Side-chain edits at the interface of a nanobody with an ABM domain-containing protein

The surface covered by the nanobody comprised a helical face, a loop and a strand of the target, an ABM domain-containing protein from Mycetocola reblochoni. All structures were modelled, and every effect on binding was a computational judgement of the predicted interface, not a measurement.

Target sequence: MTLLSILDIRVPPERVDDLVSRYVGDGVLEASGALTADLAVDDDGSGRVVVTAVWPDRDAYAAWEESPVRTRFAHAIAAAVEGEITASGRTLELVHRS

Starting nanobody: QVQLAESGGGLVQAGGSLRLSCAASGRTDSILRMGWFRQAPGKERDFVAGINLDDGSTYYADSVKGRFTITRDNYKNTLYLQMDSLKPEDTAVYYCKGLVDGGRGGDLSHVWGQGTLVTVSS

Predicted structure:
């Protein structure tokens, strides 16, 4: 089954650009094995950043979770974003796409 | 699954030195960053010093720069804060904090120690 993953990230509002620059600069979404991925920020200037990705199956998502690329990126984010950072993720079954 | 325990607090005269320790246990390989914070009575918890565990880079609050040194012992999974040239305004409860990679779903969270009291007398 096709999966949709959602990662909800919170950083200080002044650090959103640091987080975005790390995601874009490291090309991590492009290296993940996802079919598509999007990085979005709240349009109200808060510190909320959302990553969504579509995966061909659960095995592809599990491979990403276990990937050394993901682990190295977690360290890169920690180093690039001063202040408090939290993140929580979930997966959903994708049942329709237009 | 990461636990942090501080020790080394106590009473010291102004101008003196003290070394705090923070022992990490559990899934310590999931820790991405560690640091020290402090809270004086009636005040917010303030950042003191931090270290990124990937590259060992350190960073300090301006109020302690040049006086405090953060280090770690990877073998013992222990973070240290060497505090020199102590001032009465350094009096606070000092907390160890870790940023932890939860792994599943991309979770990142913080863990805190219970704190150790440092009192600097004039």
């Amino acid at each position: 089954m096709t999966l949709l993953s959602i990662l909800d990230i919170r950083v200080p509002p002044e650090r959103v650009d640091d987080l975005v620059s790390r995601y874009v600069g490291d090309g991590v979404l492009e290296a993940s094995g996802a079919l598509t991925a999007d990085l979005a920020v709240d349009d109200d200037g808060s510190g909320r950043v959302v990553v969504t990705a579509v995966w061909p199956d659960r095995d592809a998502y599990a491979a990403w979770e276990e990937s050394p690329v993901r682990t190295r990126f977690a360290h890169a984010i920690a180093a690039a974003v001063e202040g408090e950072i939290t993140a929580s993720g979930r997966t959903l079954e994708l049942v329709h796409r237009s | 699954q990461v636990q942090l325990a501080e020790s080394g607090g106590g009473l010291v005269q102004a101008g003196g030195s003290l070394r705090l320790s923070c022992a990490a246990s559990g899934r310590t390989d999931s820790i991405l960053r560690m640091g020290w914070f402090r809270q004086a009575p009636g005040k917010e918890r303030d950042f003191v010093a931090g270290i990124n565990l990937d590259d060992g880079s350190t960073y300090y609050a301006d109020s302690v720069k040049g006086r405090f040194t953060i280090t770690r012992d990877n073998y013992k999974n222990t973070l240290y804060l060497q505090m020199d040239s102590l001032k009465p305004e350094d009096t606070a409860v000092y907390y160890c904090k870790g940023l932890v990679d939860g792994g599943r779903g991309g979770d990142l969270s913080h863990v805190w120690g219970q704190g150790t009291l440092v009192t600097v007398s004039s």

Numbering is sequential along each chain, not by an antibody scheme. Initially, the binder's CDR1 and CDR2 lay mainly against the helix carrying target A74, H75, A78 and A79, while CDR3 reached target E65, R70 and the stretch from E84 to G89. Each step made one binder edit to the template, meaning the best design up to that point.

With G105Y in CDR3, the binder was predicted to bind more tightly. The glycine had offered only a backbone hydrogen bond to target E65. Tyrosine kept that bond and lay against target G89, R90 and T91, probably gaining by covering this part of the strand. The edit entered the template.

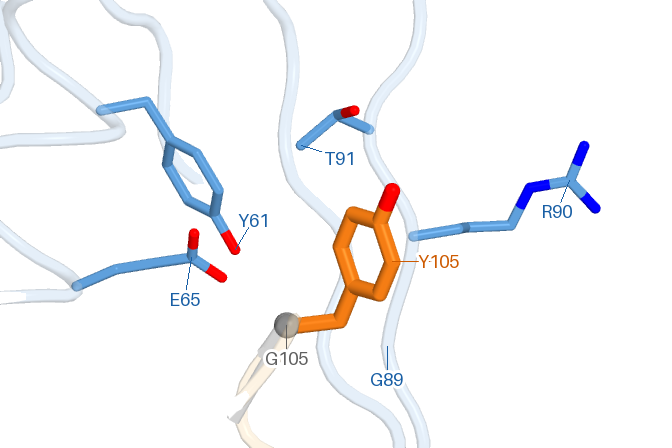
G105Y near target E65, G89, R90 and T91, with the old side chain gray, the new one orange and target residues blue. Throughout, dashed lines are the polar contacts of just the one model drawn; some don't hold up in repeat predictions, and the text doesn't count them.

For predicted binding, L32N in CDR1 was very harmful. Leucine had rested against target A74, H75 and A78, whereas the asparagine variant could not be placed reliably on the target. A polar amide was presumably a poor partner for this largely nonpolar patch, and leucine stayed.

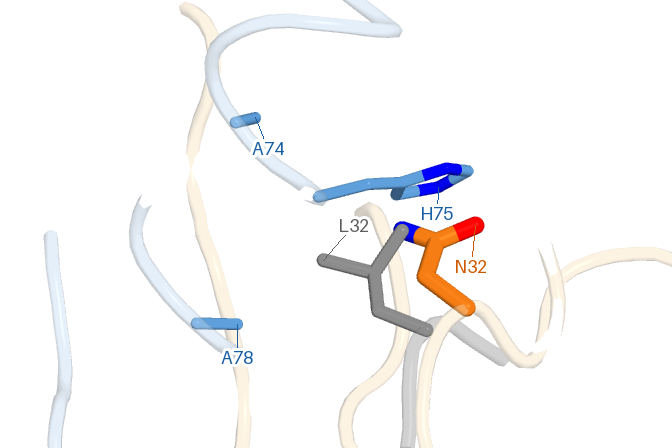
L32N beside target A74, H75 and A78.

The computed outcome of N52D in CDR2 was a loss of binding, and the edit was dropped. Both residues touched target A79, so the contacts did not explain the difference. A negative charge may have been costly beside a methyl group that could not compensate for displaced water.

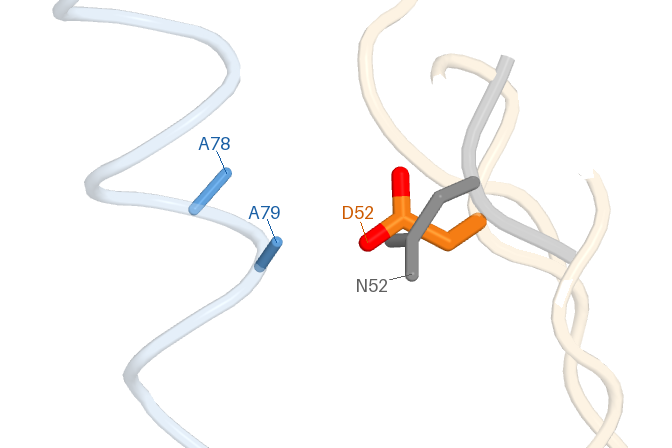
N52D beside target A78 and A79.

With L32F, the modelled binder appeared to bind far less tightly. Phenylalanine met the same target residues as leucine, A74, H75 and A78, leaving no missing contact to blame. The rigid ring may have fitted the helix poorly, suggesting that shape mattered alongside hydrophobicity. The template kept L32.

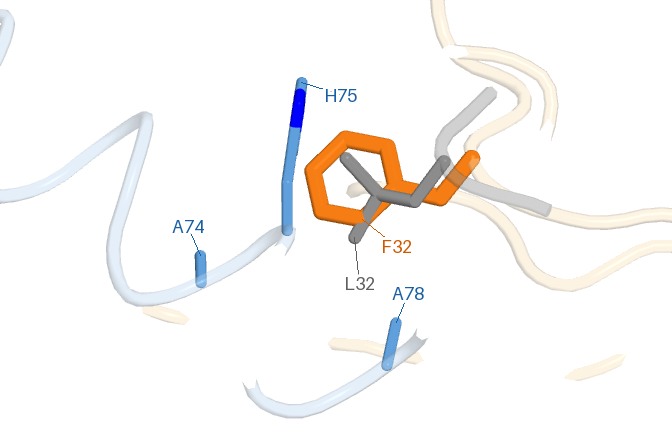
L32F against target A74, H75 and A78.

D107R in CDR3 was strongly detrimental to predicted binding and was discarded. Aspartate had formed a hydrogen bond with the backbone of target G89; with arginine, no dependable complex emerged. The longer, positive side chain probably could not replace aspartate as an acceptor at the strand.

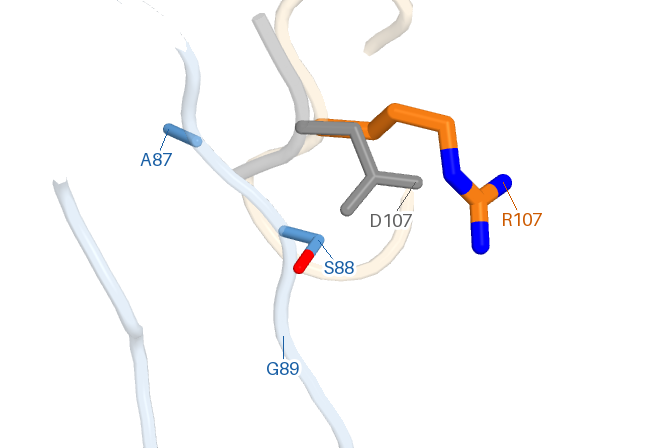
D107R near target A87, S88 and G89.

The predicted outcome of D101F in CDR3 was a gain in binding. A salt bridge to target R70 gave way to ring contacts with R70 and A74, so nonpolar burial may have been worth more than the ion pair. Binder R104 also gained backbone hydrogen bonds to target Y61 and R70 and contact with E65, while binder Y105 lost its bond to E65. F101 was carried forward.

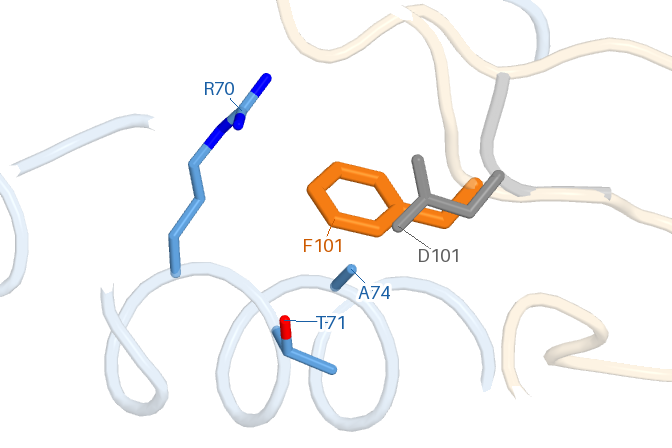
D101F beside target R70, T71 and A74.

With Y105H, the binder was expected to bind less tightly. Histidine still covered target G89, R90 and T91 and restored the backbone bond to E65, but binder R104 lost its contacts with target Y61, E65 and R70. The smaller, more polar ring may have supported CDR3 less well, and tyrosine was retained.

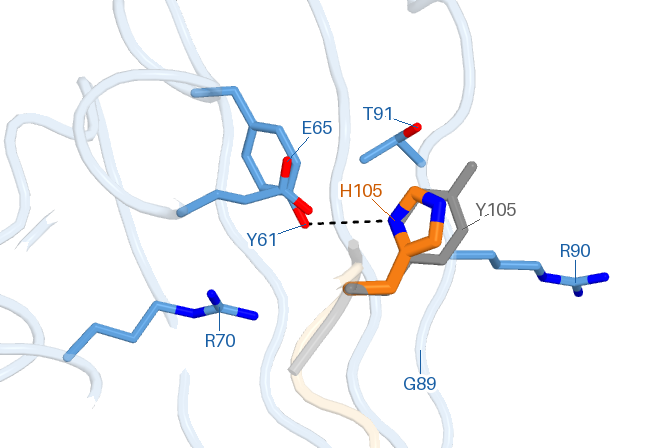
Y105H among target Y61, E65, R70, G89, R90 and T91.

For modelled binding, F101E was unfavorable and was not adopted. Glutamate re-formed the salt bridge to target R70 but gave up contact with A74. Binder Y105 regained its bond to target E65 as binder R104 lost its backbone bonds. Both acids had now fared worse than phenylalanine, consistent with a preference for nonpolar contact.

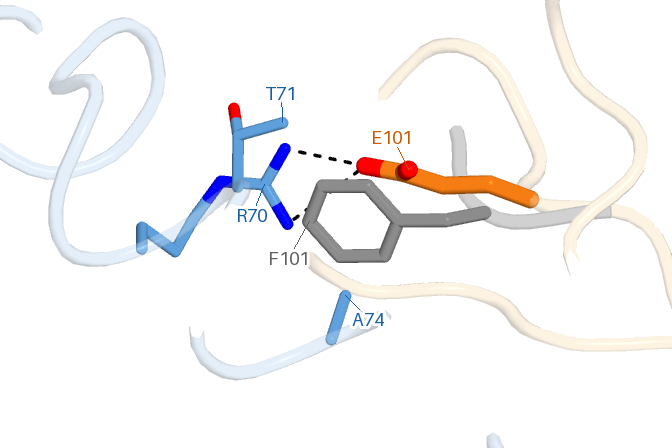
F101E beside target R70, T71 and A74.

The computed outcome of G106R in CDR3 was a large loss of binding. Glycine had only grazed target L7, R70 and A87, and the arginine variant yielded no trustworthy binding arrangement. There was probably too little room for a long side chain, whose charge would also have approached target R70. Glycine stayed.

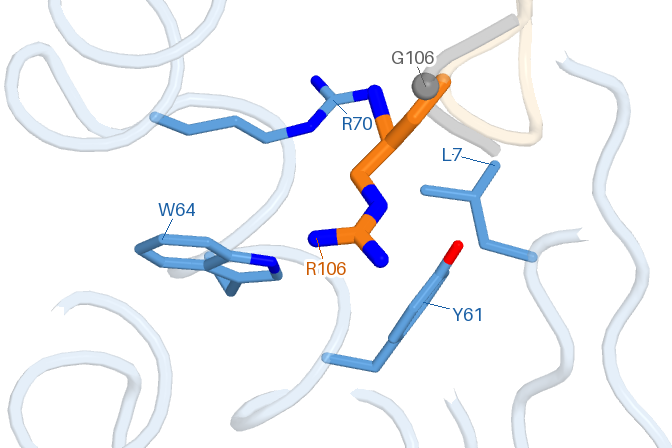
G106R near target L7, Y61, W64 and R70.

With R104G in CDR3, binding was predicted to weaken. Arginine had lain against target E65 and made backbone hydrogen bonds to Y61 and R70, although it sat near the like charge of target R58. Glycine kept only the bond to R70. The lost contacts apparently outweighed any relief from repulsion, and R104 remained.

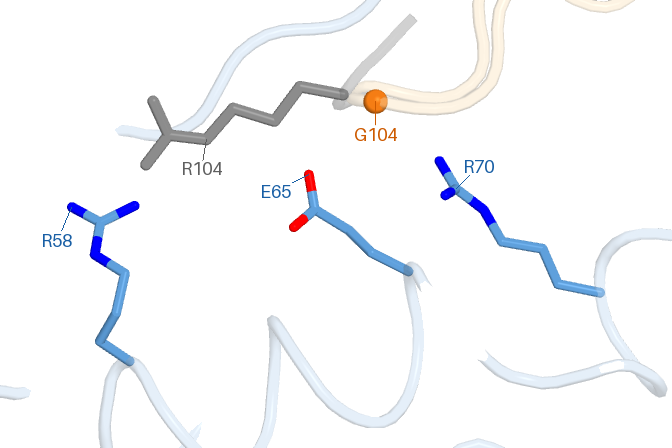
R104G near target R58, E65 and R70.

L99I in CDR3 was harmful to predicted binding and was set aside. Leucine had pressed against target I85, which isoleucine, branching closer to the backbone, scarcely reached. Binder F101 picked up target T71 and binder Y105 bonded to target E65 again, but binder R104 lost its contacts with target Y61, E65 and R70. Leucine's shape seemed better suited to seating the loop.

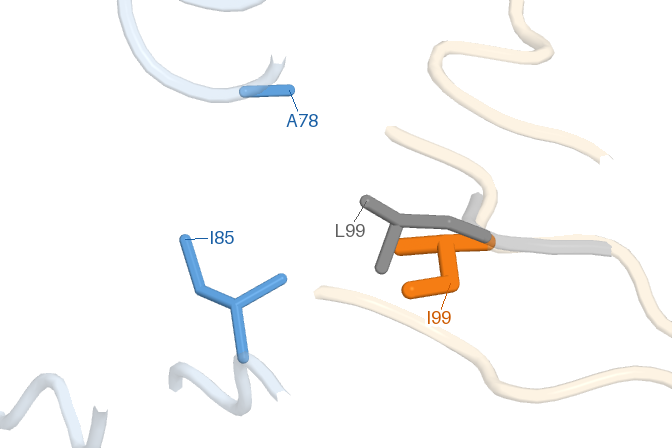
L99I beside target A78 and I85.

The modelled outcome of L99G was a severe loss of binding, so leucine was kept. Without the side chain that had met target I85, the binder found no well-defined position. Taken with L99I, this suggested that the contact was an important hydrophobic anchor, although glycine may also have loosened the loop.

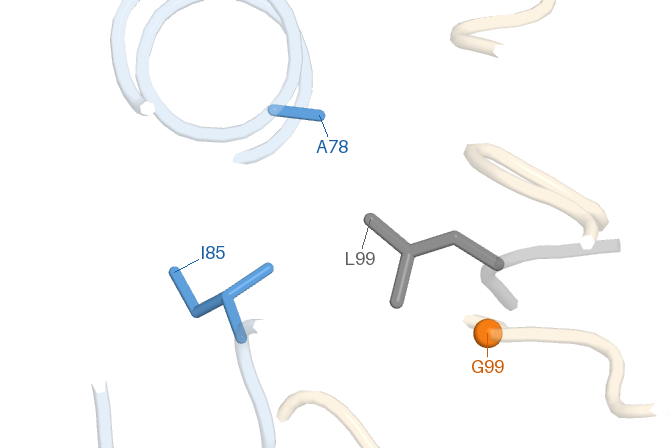
L99G beside target A78 and I85.

With L32M, the binder appeared in the prediction to bind less tightly. Methionine preserved contact with target A74 and H75 but not A78. Its flexible, unbranched chain probably covered the patch less completely than leucine, which remained in the template.

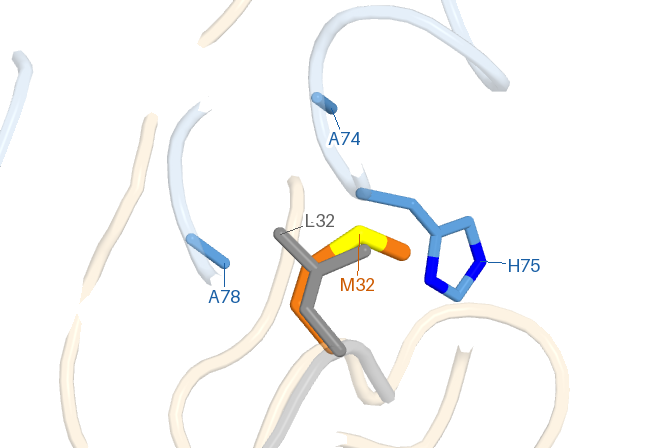
L32M against target A74, H75 and A78.

For predicted binding, F101L was inconsequential, and the template kept phenylalanine. Leucine touched target A74 but no longer R70. Binder R104 lost its backbone bonds and binder Y105 regained its bond to target E65, so that exchange alone was a poor guide to outcome. Nonpolar contact with target A74, shared by phenylalanine and leucine but neither acid, seemed the more relevant feature.

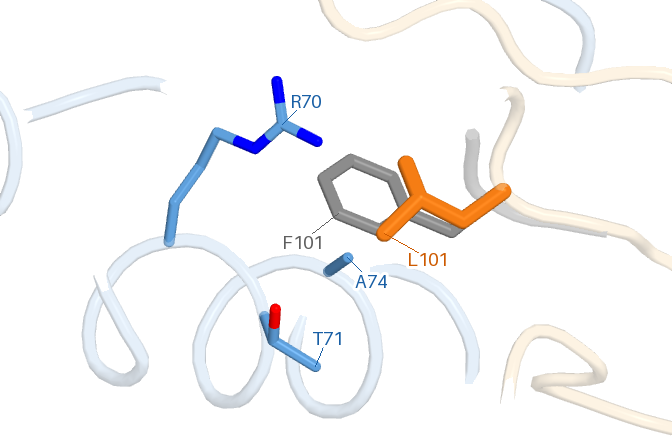
F101L beside target R70, T71 and A74.

The predicted outcome of G106S was a loss of binding, and the edit was rejected. Where glycine had made only glancing contact, serine touched target L7 and formed a hydrogen bond to R70. Binder Y105 recovered its bond to target E65, but binder R104 lost its hold on target Y61, E65 and R70. Even a small side chain may have disturbed a loop conformation that glycine allowed.

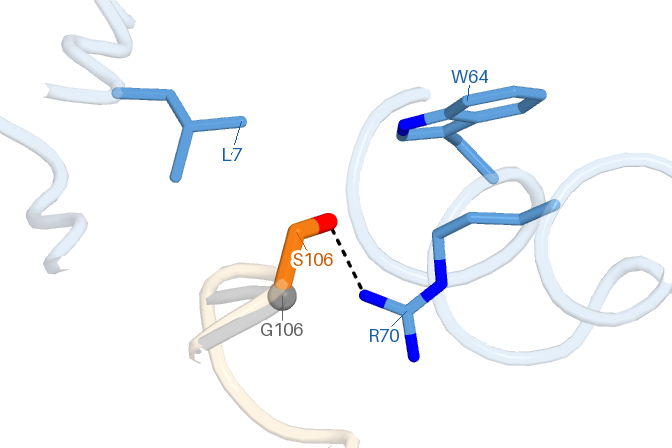
G106S near target L7, W64 and R70.

With R104H, binding was computed to be weaker, and arginine was retained. Histidine formed a hydrogen bond to target E65, as did the backbone of binder Y105, but the backbone bonds from position 104 to target Y61 and R70 disappeared. As with glycine, removing the like charge near target R58 brought no net benefit, perhaps because arginine's length and charge suited E65.

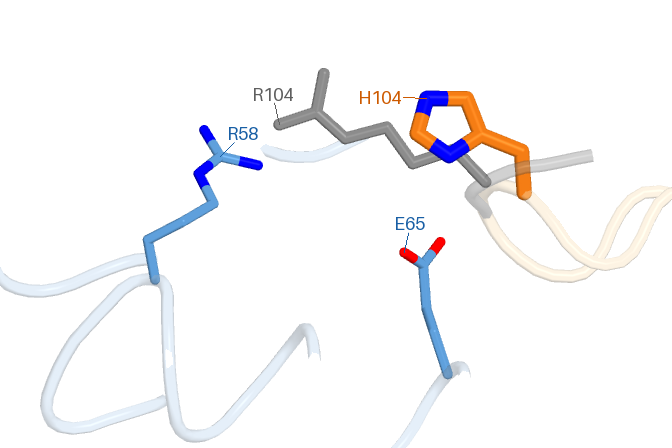
R104H near target R58 and E65.

For predicted binding, R33V in CDR1 was beneficial, and it entered the template. Arginine had made hydrogen bonds to the backbone of target A78, V81 and G83; valine instead nestled against A78 and G83. Binder Y59 gained contact with target E82, including a hydrogen bond to its backbone, and binder L99 reached target G83. The compact side chain probably let the target loop settle closer.

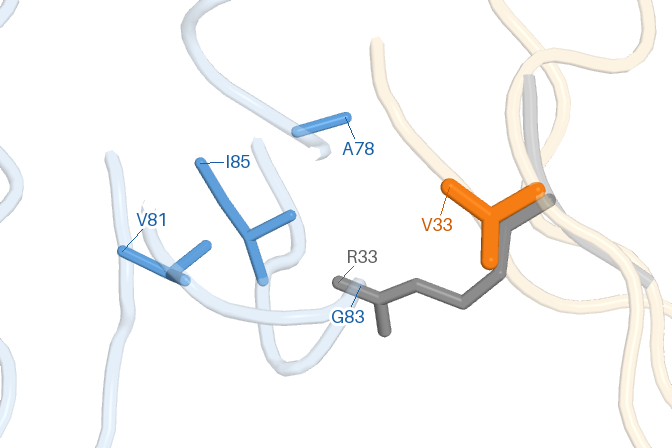
R33V beside target A78, V81, G83 and I85.

The best design overall combined R33V, D101F and G105Y. Its interface was modelled with confidence, and its predicted binding was far better than that of the starting nanobody.

Final nanobody: QVQLAESGGGLVQAGGSLRLSCAASGRTDSILVMGWFRQAPGKERDFVAGINLDDGSTYYADSVKGRFTITRDNYKNTLYLQMDSLKPEDTAVYYCKGLVFGGRYGDLSHVWGQGTLVTVSS

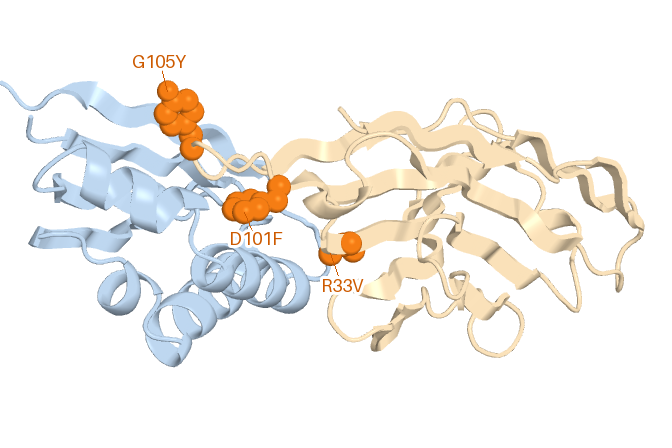
The whole final complex, with the target pale blue, the binder pale orange and the side chains that differ from the start as orange spheres.

The predictions favored nonpolar side chains of the right shape along the target's helix and loop: leucine at binder position 32 against target A74, H75 and A78, compact valine at 33 against A78 and G83, leucine at 99 against I85, and phenylalanine or leucine at 101 against A74. Elsewhere in CDR3, they favored arginine at 104 beside target E65, tyrosine at 105 over G89 to T91, glycine at 106, and aspartate at 107 for the backbone of G89. Binder L108 and H110 also bonded to the backbone of target A87 and I85, respectively, but were never varied.

The predictions weighed most heavily against asparagine or phenylalanine at binder position 32, glycine at 99, and arginine at 106 or 107. They also disfavored acids at 52 and 101, the near substitutes M32, I99 and H105, serine at 106, and shorter residues at 104. On this surface, close nonpolar fit appeared to count for more than a salt bridge to target R70 or an added hydrogen bond.